A phenylalanine near the C terminus of bacterial glycerol-3-phosphate cytidylyltransferase presents its aromatic ring at the site studied here. This enzyme is the target of a 69-residue minibinder with three helices. All structures and effects below are computed, and none rests on measurement.

Target sequence: MIVYTVGTFDLLHVGHLALLNHCKSLGDTLAVGVASDEVVNLYKPNVPVVPLEQRVEMLQALSCVDIVRPYHALEYVSGCKAVNADIFVIGEDWGSNTHNLDVNAYLKQMGKEIAQVRYNPRTSSTKIKQMVLAQFNAPRNLH

Starting binder sequence: SITIEDIVRVFREHGASEAELARAREAHRNVEEAKDRLIRGEGSAEEVVRRFKELVAVLRELVRKHLLQ

Modelled complex:
């Protein structure tokens, strides 16, 4: 099961780690699409503070992230195809924007799944322990 | 949302010393300070990445010592 999620990940913080661990728990492989500066600027007035290459490098340092893939257009079908995603993870405010509707239609046609982030803000110590284990258990070559 | 204090609490519950917890907090603070410097134009993205890798290394060591035993 290949899980795909997308984001800017500009100033990566421990909250992002919890989200990514949750995504990883849905399957065997987690692929993360990282929005290029051009994509971010389509809907956010601020340019990302951290350049794309460094945002990729930070995500590659995480044990739960198996594949990091930059994307350069505001659409998700290409990324889902490229990594052969079985599950696409989206935020709770999944809306009617064309790019969201397109990826939903694609996944339905392929008999595949969209999961919404339903992260519980009252996270127990047990869930936090499991996230920490998944994120930091395996050694990585951090060059 | 999960904070560094939530992570520290898990390690404390599993026997990490206060010195070890202080090291994790310091590594996290170093990342946040590097981010702040970058936002102000006084730092570099390379510094943020370096501090982030240091935090990852500290947390990995704590996992190996306290959560896998």
């Amino acid at each position: 099961m290949i899980v795909y999620t997308v984001g800017t990940f500009d100033l990566l913080h421990v909250g992002h780690l919890a989200l990514l661990n949750h995504c990883k728990s849905l399957g065997d492989t987690l692929a993360v699409g990282v929005a290029s500066d051009e994509v971010v600027n389509l809907y956010k007035p601020n340019v990302p503070v951290v350049p794309l290459e460094q945002r990729v490098e930070m995500l590659q340092a995480l044990s739960c992230v198996d594949i990091v893939r930059p994307y350069h257009a505001l659409e998700y079908v290409s990324g889902c195809k490229a990594v052969n995603a079985d599950i696409f993870v989206i935020g709770e405010d999944w809306g009617s924007n064309t790019h969201n509707l397109d990826v939903n239609a694609y996944l339905k046609q392929m008999g595949k799944e969209i999961a919404q982030v339903r992260y519980n803000p009252r996270t127990s110590s047990t869930k936090i322990k499991q996230m920490v284990l998944a994120q930091f258990n395996a050694p990585r070559n951090l060059h | 949302s999960i904070t560094i204090e939530d992570i520290v609490r898990v390690f404390r519950e599993h026997g990490a010393s206060e010195a070890e917890l202080a090291r994790a907090r310091e590594a996290h603070r170093n990342v946040e300070e590097a981010k702040d410097r970058l936002i102000r134009g006084e730092g570099s993205a390379e510094e943020v990445v370096r501090r982030f890798k240091e935090l990852v290394a500290v947390l990995r060591e704590l996992v190996r010592k306290h959560l896998l035993q």

Each mutant is made from the working design, the best so far, and compared with it. Replacements are always in the binder.

## Mutant 1: positions 7 and 38

On this prediction, changing isoleucine 7 to glutamate and leucine 38 to phenylalanine would make binding much weaker. Ile7 packs against the target's Val14 and Val132, and Leu38 against its Val49, but the mutant cannot be placed reliably. A charge between valines is plausibly costly, although the larger ring may also contribute. Both replacements are discarded.

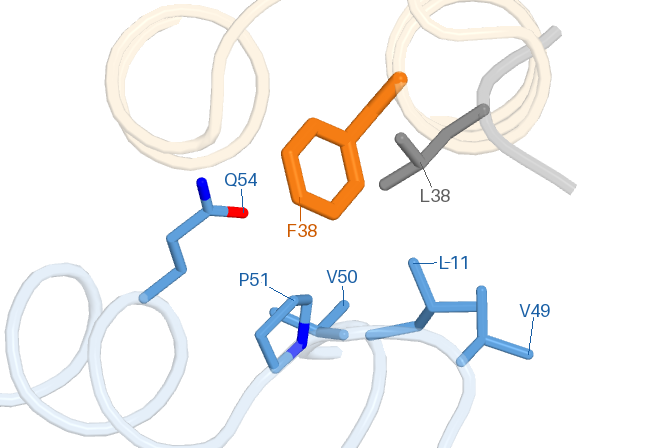
Leucine 38 to phenylalanine near the target's Leu11, Val49 and Val50, with the old side chain gray, the new one orange and target residues blue. Each close-up shows one of several predicted models, with close polar atoms joined by dashes; only those that persist from model to model count as bonds in the text.

## Mutant 2: positions 14 and 35

Should histidine 14 change to asparagine and lysine 35 to methionine, recognition of the target is expected to continue essentially unaltered. Asn14 preserves the hydrogen bond to the target's Lys129. Met35 gives up lysine's hydrogen bonds to the backbone of target Leu11 and Leu12 but packs against both residues, which may compensate. The working design stands.

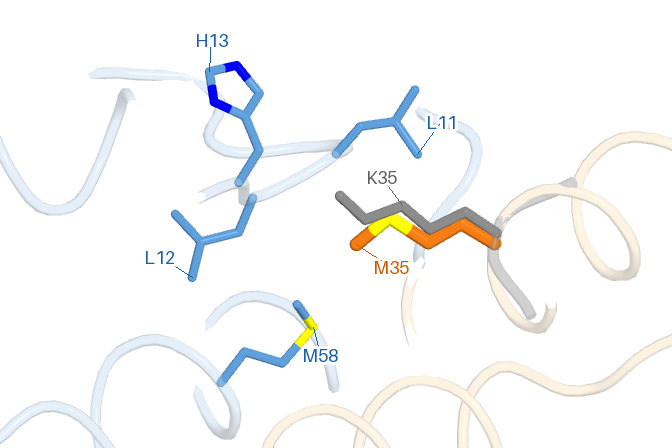
Lysine 35 to methionine beside the target's Leu11, Leu12 and Met58.

## Mutant 3: positions 7 and 13

In silico, changing isoleucine 7 to proline and glutamate 13 to lysine should lower affinity. Glu13 only grazes the target's Ser125, whereas Ile7 rests on its valines, and no dependable complex emerges without them. Proline probably disturbs the first helix, though its effect is not isolated. Neither replacement is kept.

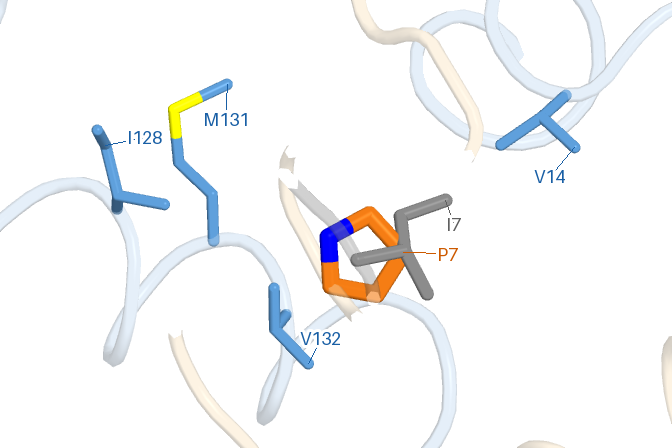
Isoleucine 7 to proline among the target's Val14, Ile128, Met131 and Val132.

## Mutant 4: positions 49 and 52

For the variant changing valine 49 to isoleucine and phenylalanine 52 to valine, the modelled interface binds far worse, with no trustworthy arrangement. In the working design's third helix, Val49 meets the target's Gln54, Glu57 and Met58, while Phe52 lies against its Leu12, Met58 and Leu62. Valine may be too short to cover that hydrophobic patch. The pair is dropped.

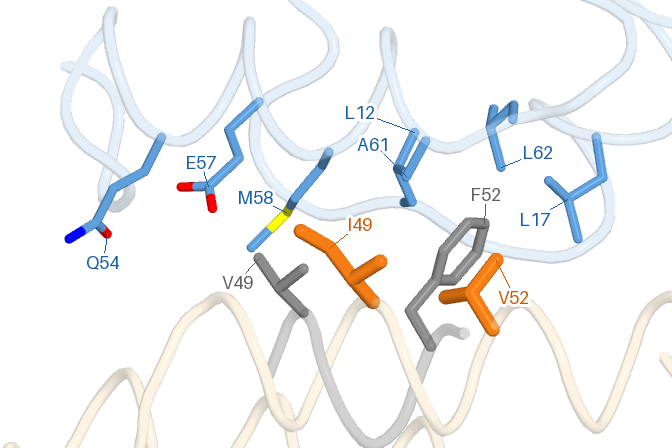
Valine 49 to isoleucine and phenylalanine 52 to valine near the target's Leu12, Glu57, Met58 and Leu62.

## Mutant 5: position 35

Changing lysine 35 to tyrosine strengthens predicted binding. From the second helix, Tyr35 retains a hydrogen bond to the backbone of target Leu12 and packs against Leu11, Leu12, Val50 and Met58. The binder's Leu38 also reaches target Val50. Tyrosine apparently combines the advantages of lysine and methionine, offering both a polar tip and a broad nonpolar surface. This mutant becomes the working design.

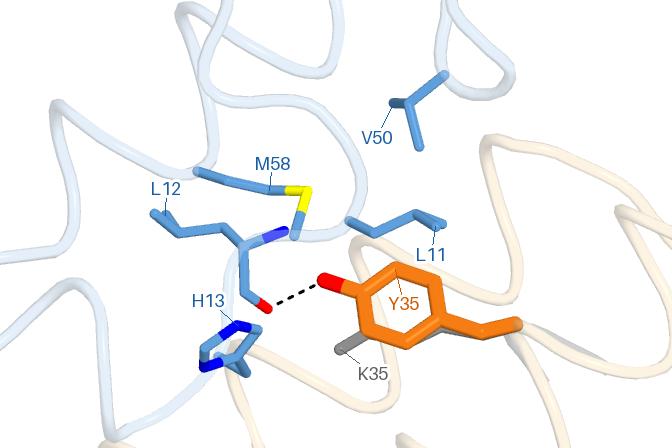
Lysine 35 to tyrosine among the target's Leu11, Leu12, Val50 and Met58.

## Mutant 6: positions 28 and 52

On this prediction, changing histidine 28 to tyrosine and phenylalanine 52 to tyrosine would make binding much weaker. Tyr28 settles against the target's Val14, which histidine hardly reaches. Tyr52 retains target Leu12 and Met58 but loses Leu62, suggesting that a hydroxyl fits this nonpolar patch poorly. The effects cannot be separated, and both replacements are discarded.

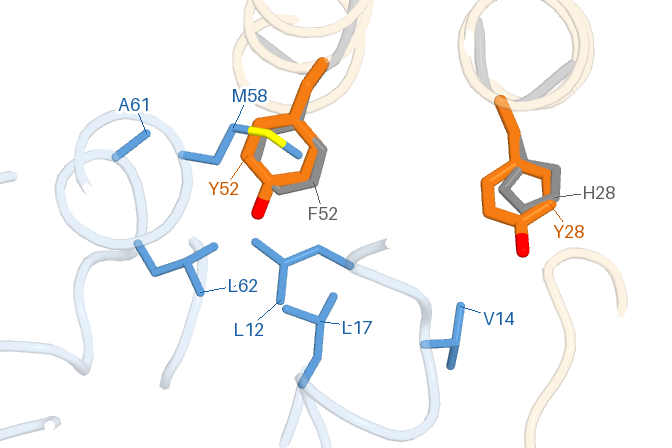
Phenylalanine 52 to tyrosine and histidine 28 to tyrosine near the target's Leu12, Val14, Met58 and Leu62.

## Mutant 7: positions 13 and 49

Should glutamate 13 change to histidine and valine 49 to isoleucine, recognition is predicted to deteriorate. The binder's His13 finds no lasting partner, and Ile49 shifts from target Gln54 and Glu57 toward Ala61. The binder's Phe52 leaves target Met58 for His13 and Val14, while binder Leu38 and Ala45 also lose contacts. The extra bulk at position 49 may displace the third helix. The working design is unchanged.

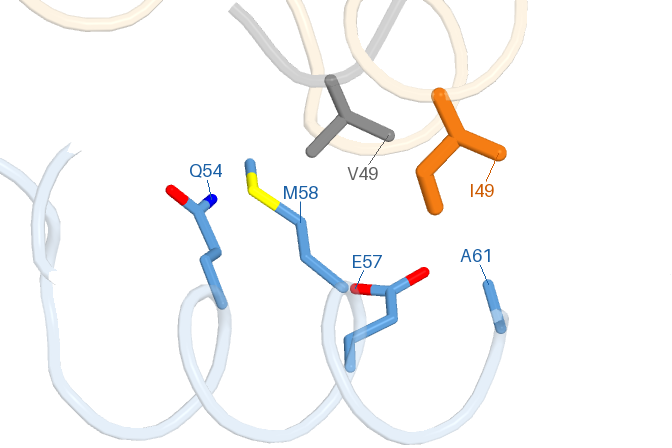
Valine 49 to isoleucine beside the target's Gln54, Glu57, Met58 and Ala61.

## Mutant 8: positions 36 and 39

In silico, changing aspartate 36 to glutamate and isoleucine 39 to alanine should raise affinity. Neither acidic residue holds a steady contact, Ala39 still touches the target's Val49, and binder Leu68 gains packing against target Leu133. These contacts do little to explain the gain, although both new residues generally favor helices more than those they replace. Both are carried forward.

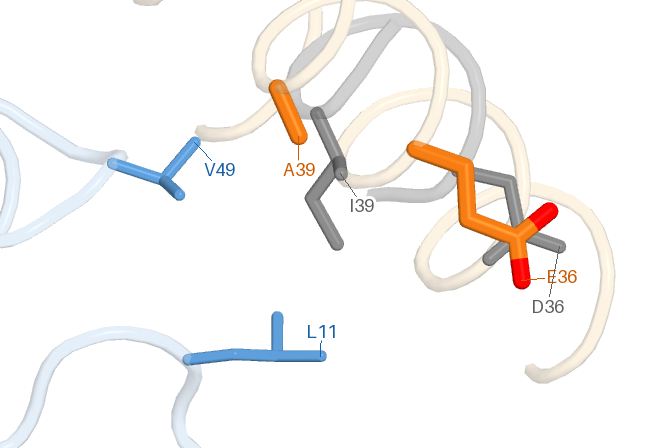
Isoleucine 39 to alanine and aspartate 36 to glutamate near the target's Leu11 and Val49.

## Mutant 9: positions 46 and 60

For the variant changing glutamate 46 to isoleucine and arginine 60 to lysine, the computed interface binds far worse, and its geometry is uncertain. Glu46 merely brushes the target's Gln54. Arg60 hydrogen-bonds to target Ser63 and the Ala61 backbone while packing against Phe136. Lysine keeps the charge but lacks the branched guanidinium group, making it the likelier cause. Neither replacement is retained.

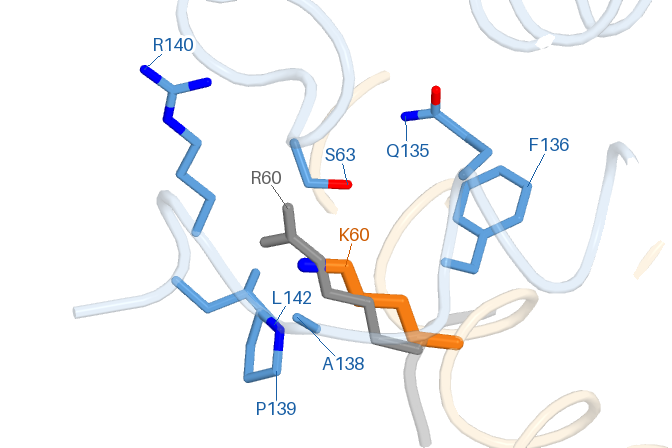
Arginine 60 to lysine near the target's Ser63, Phe136 and Ala138.

## Mutant 10: positions 59 and 67

Changing leucine 59 to glutamate and leucine 67 to methionine weakens predicted binding. Glu59 still touches the target's Phe136, and Met67 adds target Val132 to its contacts with Lys129 and Leu133. However, binder Leu68 loses target Leu133 and Asn137, and binder Glu13 loses a hydrogen bond to target Ser125. A carboxylate against the aromatic ring may be unfavorable. The pair is rejected.

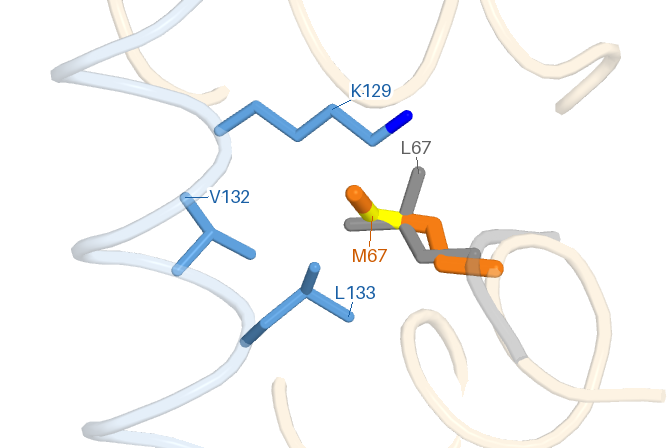
Leucine 67 to methionine beside the target's Lys129, Val132 and Leu133.

## Mutant 11: positions 52 and 53

On this prediction, changing phenylalanine 52 to isoleucine and lysine 53 to histidine would make binding much weaker. No credible complex results. The mutant lacks both the ring that covers the target's hydrophobic patch and the lysine that forms a salt bridge with its Glu57, and either loss could matter. Both original residues stay.

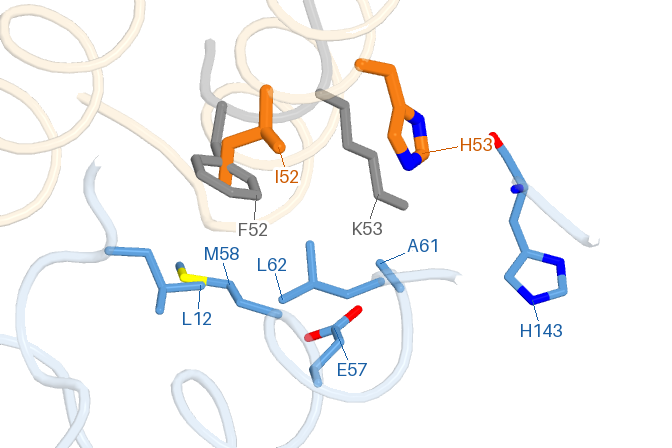
Phenylalanine 52 to isoleucine and lysine 53 to histidine near the target's Leu12, Glu57, Met58 and Leu62.

## Mutant 12: position 45

Should alanine 45 change to lysine, recognition is expected to deteriorate sharply. Ala45 sits against the target's Pro51 and Gln54. Lys45 forms a salt bridge with target Glu57 but leaves Pro51, and the distant binder Leu68 loses target Asn137. The close fit of a small side chain appears to be worth more than the new charge pair. Alanine stays.

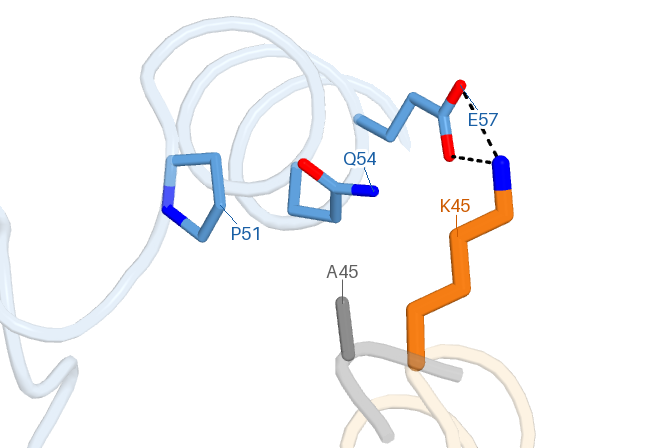
Alanine 45 to lysine beside the target's Pro51, Gln54 and Glu57.

## Mutant 13: positions 4 and 14

In silico, changing isoleucine 4 to phenylalanine and histidine 14 to aspartate should raise affinity. Phe4, like isoleucine, only skims the target's Val14. Asp14 forms a salt bridge with target Lys129, where histidine and asparagine offer a hydrogen bond. Charge complementarity is the likely explanation, although neither replacement is tested alone. Both enter the working design.

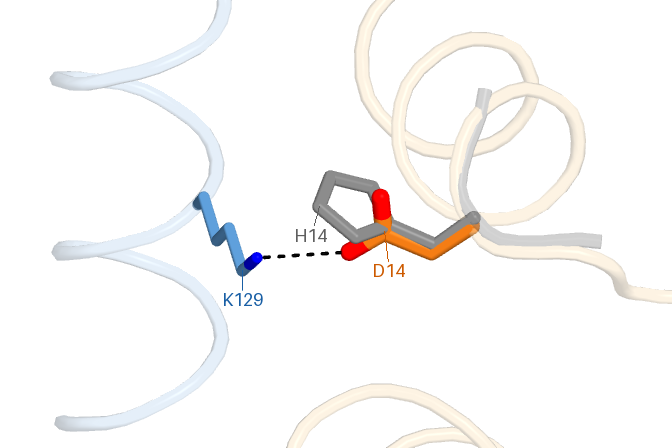
Histidine 14 to aspartate beside the target's Lys129.

## Mutant 14: positions 59 and 60

For the variant changing leucine 59 to glutamate and arginine 60 to isoleucine, the modelled interface binds far worse and cannot be positioned with confidence. Both original residues touch the target's Phe136, and isoleucine cannot supply arginine's hydrogen bonds. The penalty exceeds that of mutant 10, which also carries Glu59, hinting at a role for Arg60. The pair is dropped.

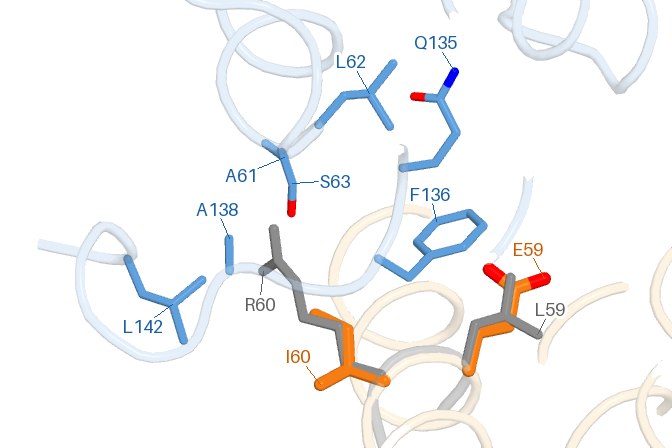
Arginine 60 to isoleucine and leucine 59 to glutamate, laid onto the earlier design's pose, near the target's Ala61, Ser63 and Phe136.

## Mutant 15: position 59

Changing leucine 59 to glutamine greatly weakens predicted binding and leaves no reliable complex. This single replacement suggests that the target's Phe136 prefers a nonpolar neighbor. The contacts do not explain why glutamate, in mutant 10, accompanies a smaller loss. Leucine is retained.

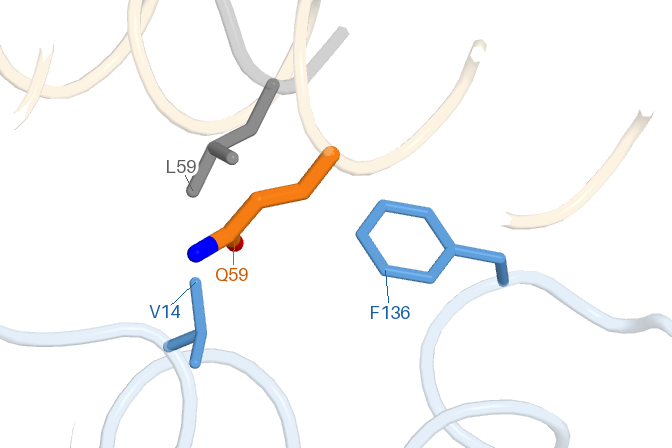
Leucine 59 to glutamine near the target's Val14 and Phe136.

## Mutant 16: positions 4 and 59

On this prediction, changing phenylalanine 4 to glutamate and leucine 59 to tyrosine would make binding weaker. Glu4 remains marginal to the interface, and Tyr59 still packs against the target's Phe136. Binder Tyr35, which by now hydrogen-bonds to target Asp10, moves from Asp10 and Val49 toward Met58 and the Leu12 backbone. Leucine's shape may therefore matter alongside its hydrophobicity, though Glu4 could share responsibility. Neither replacement is kept.

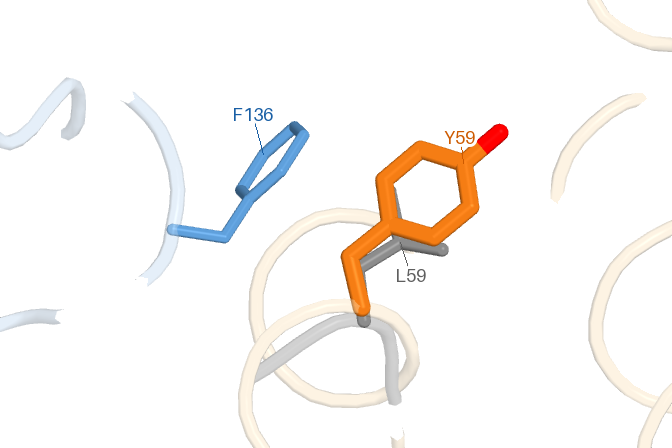
Leucine 59 to tyrosine beside the target's Phe136.

## Mutant 17: positions 35 and 68

Should tyrosine 35 change to methionine and leucine 68 to alanine, recognition is predicted to deteriorate sharply. Met35 keeps the target's Leu11 but loses Val49, Val50 and the hydrogen bond to Asp10. Near the binder's C terminus, Ala68 no longer reaches target Leu133 or Asn137. Both losses plausibly contribute, and the working design stands.

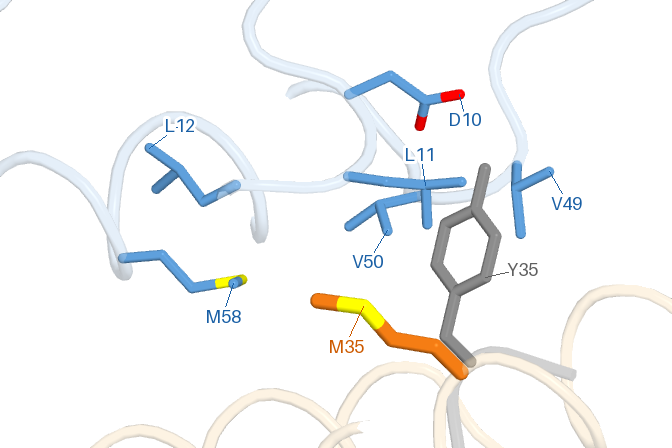
Tyrosine 35 to methionine among the target's Asp10, Leu11, Val49 and Val50.

## What the target favors

The best design is mutant 13, which differs from the start by Phe4, Asp14, Tyr35, Glu36 and Ala39. It is predicted to bind far better than the starting design, with a confidently modelled interface.

Final binder sequence: SITFEDIVRVFREDGASEAELARAREAHRNVEEAYERLARGEGSAEEVVRRFKELVAVLRELVRKHLLQ

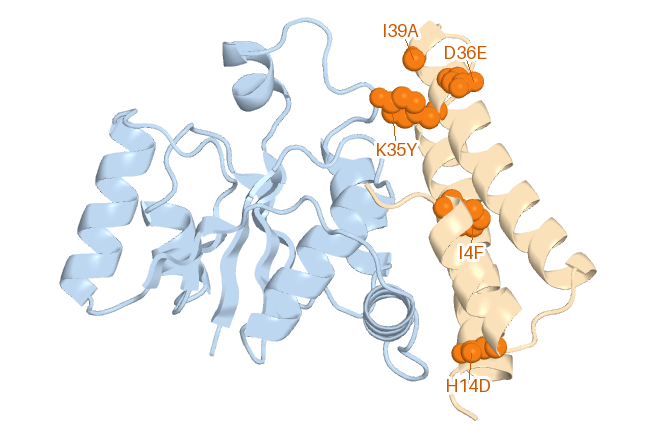
The final complex, with the target pale blue, the binder pale orange and side chains that differ from the start as orange spheres.

Single replacements give the clearest evidence. The predictions favor tyrosine at binder position 35 for packing and hydrogen bonding around target Asp10 to Leu12, a small residue at 45 against target Pro51, and leucine at 59 against target Phe136.

Paired replacements suggest further preferences. Binder Ile7 and Phe52 suit the target's hydrophobic patches, binder Val49 fits beside Gln54 and Glu57, and binder Leu68 covers Leu133. On the polar side, the predictions favor aspartate at binder position 14 opposite target Lys129, lysine at 53 opposite target Glu57, and arginine at 60 beside target Ser63.

They disfavor proline in the first helix, polar groups at binder positions 7, 52 and 59, smaller side chains at 52, and extra bulk at 45 or 49, even where that bulk supplies a salt bridge.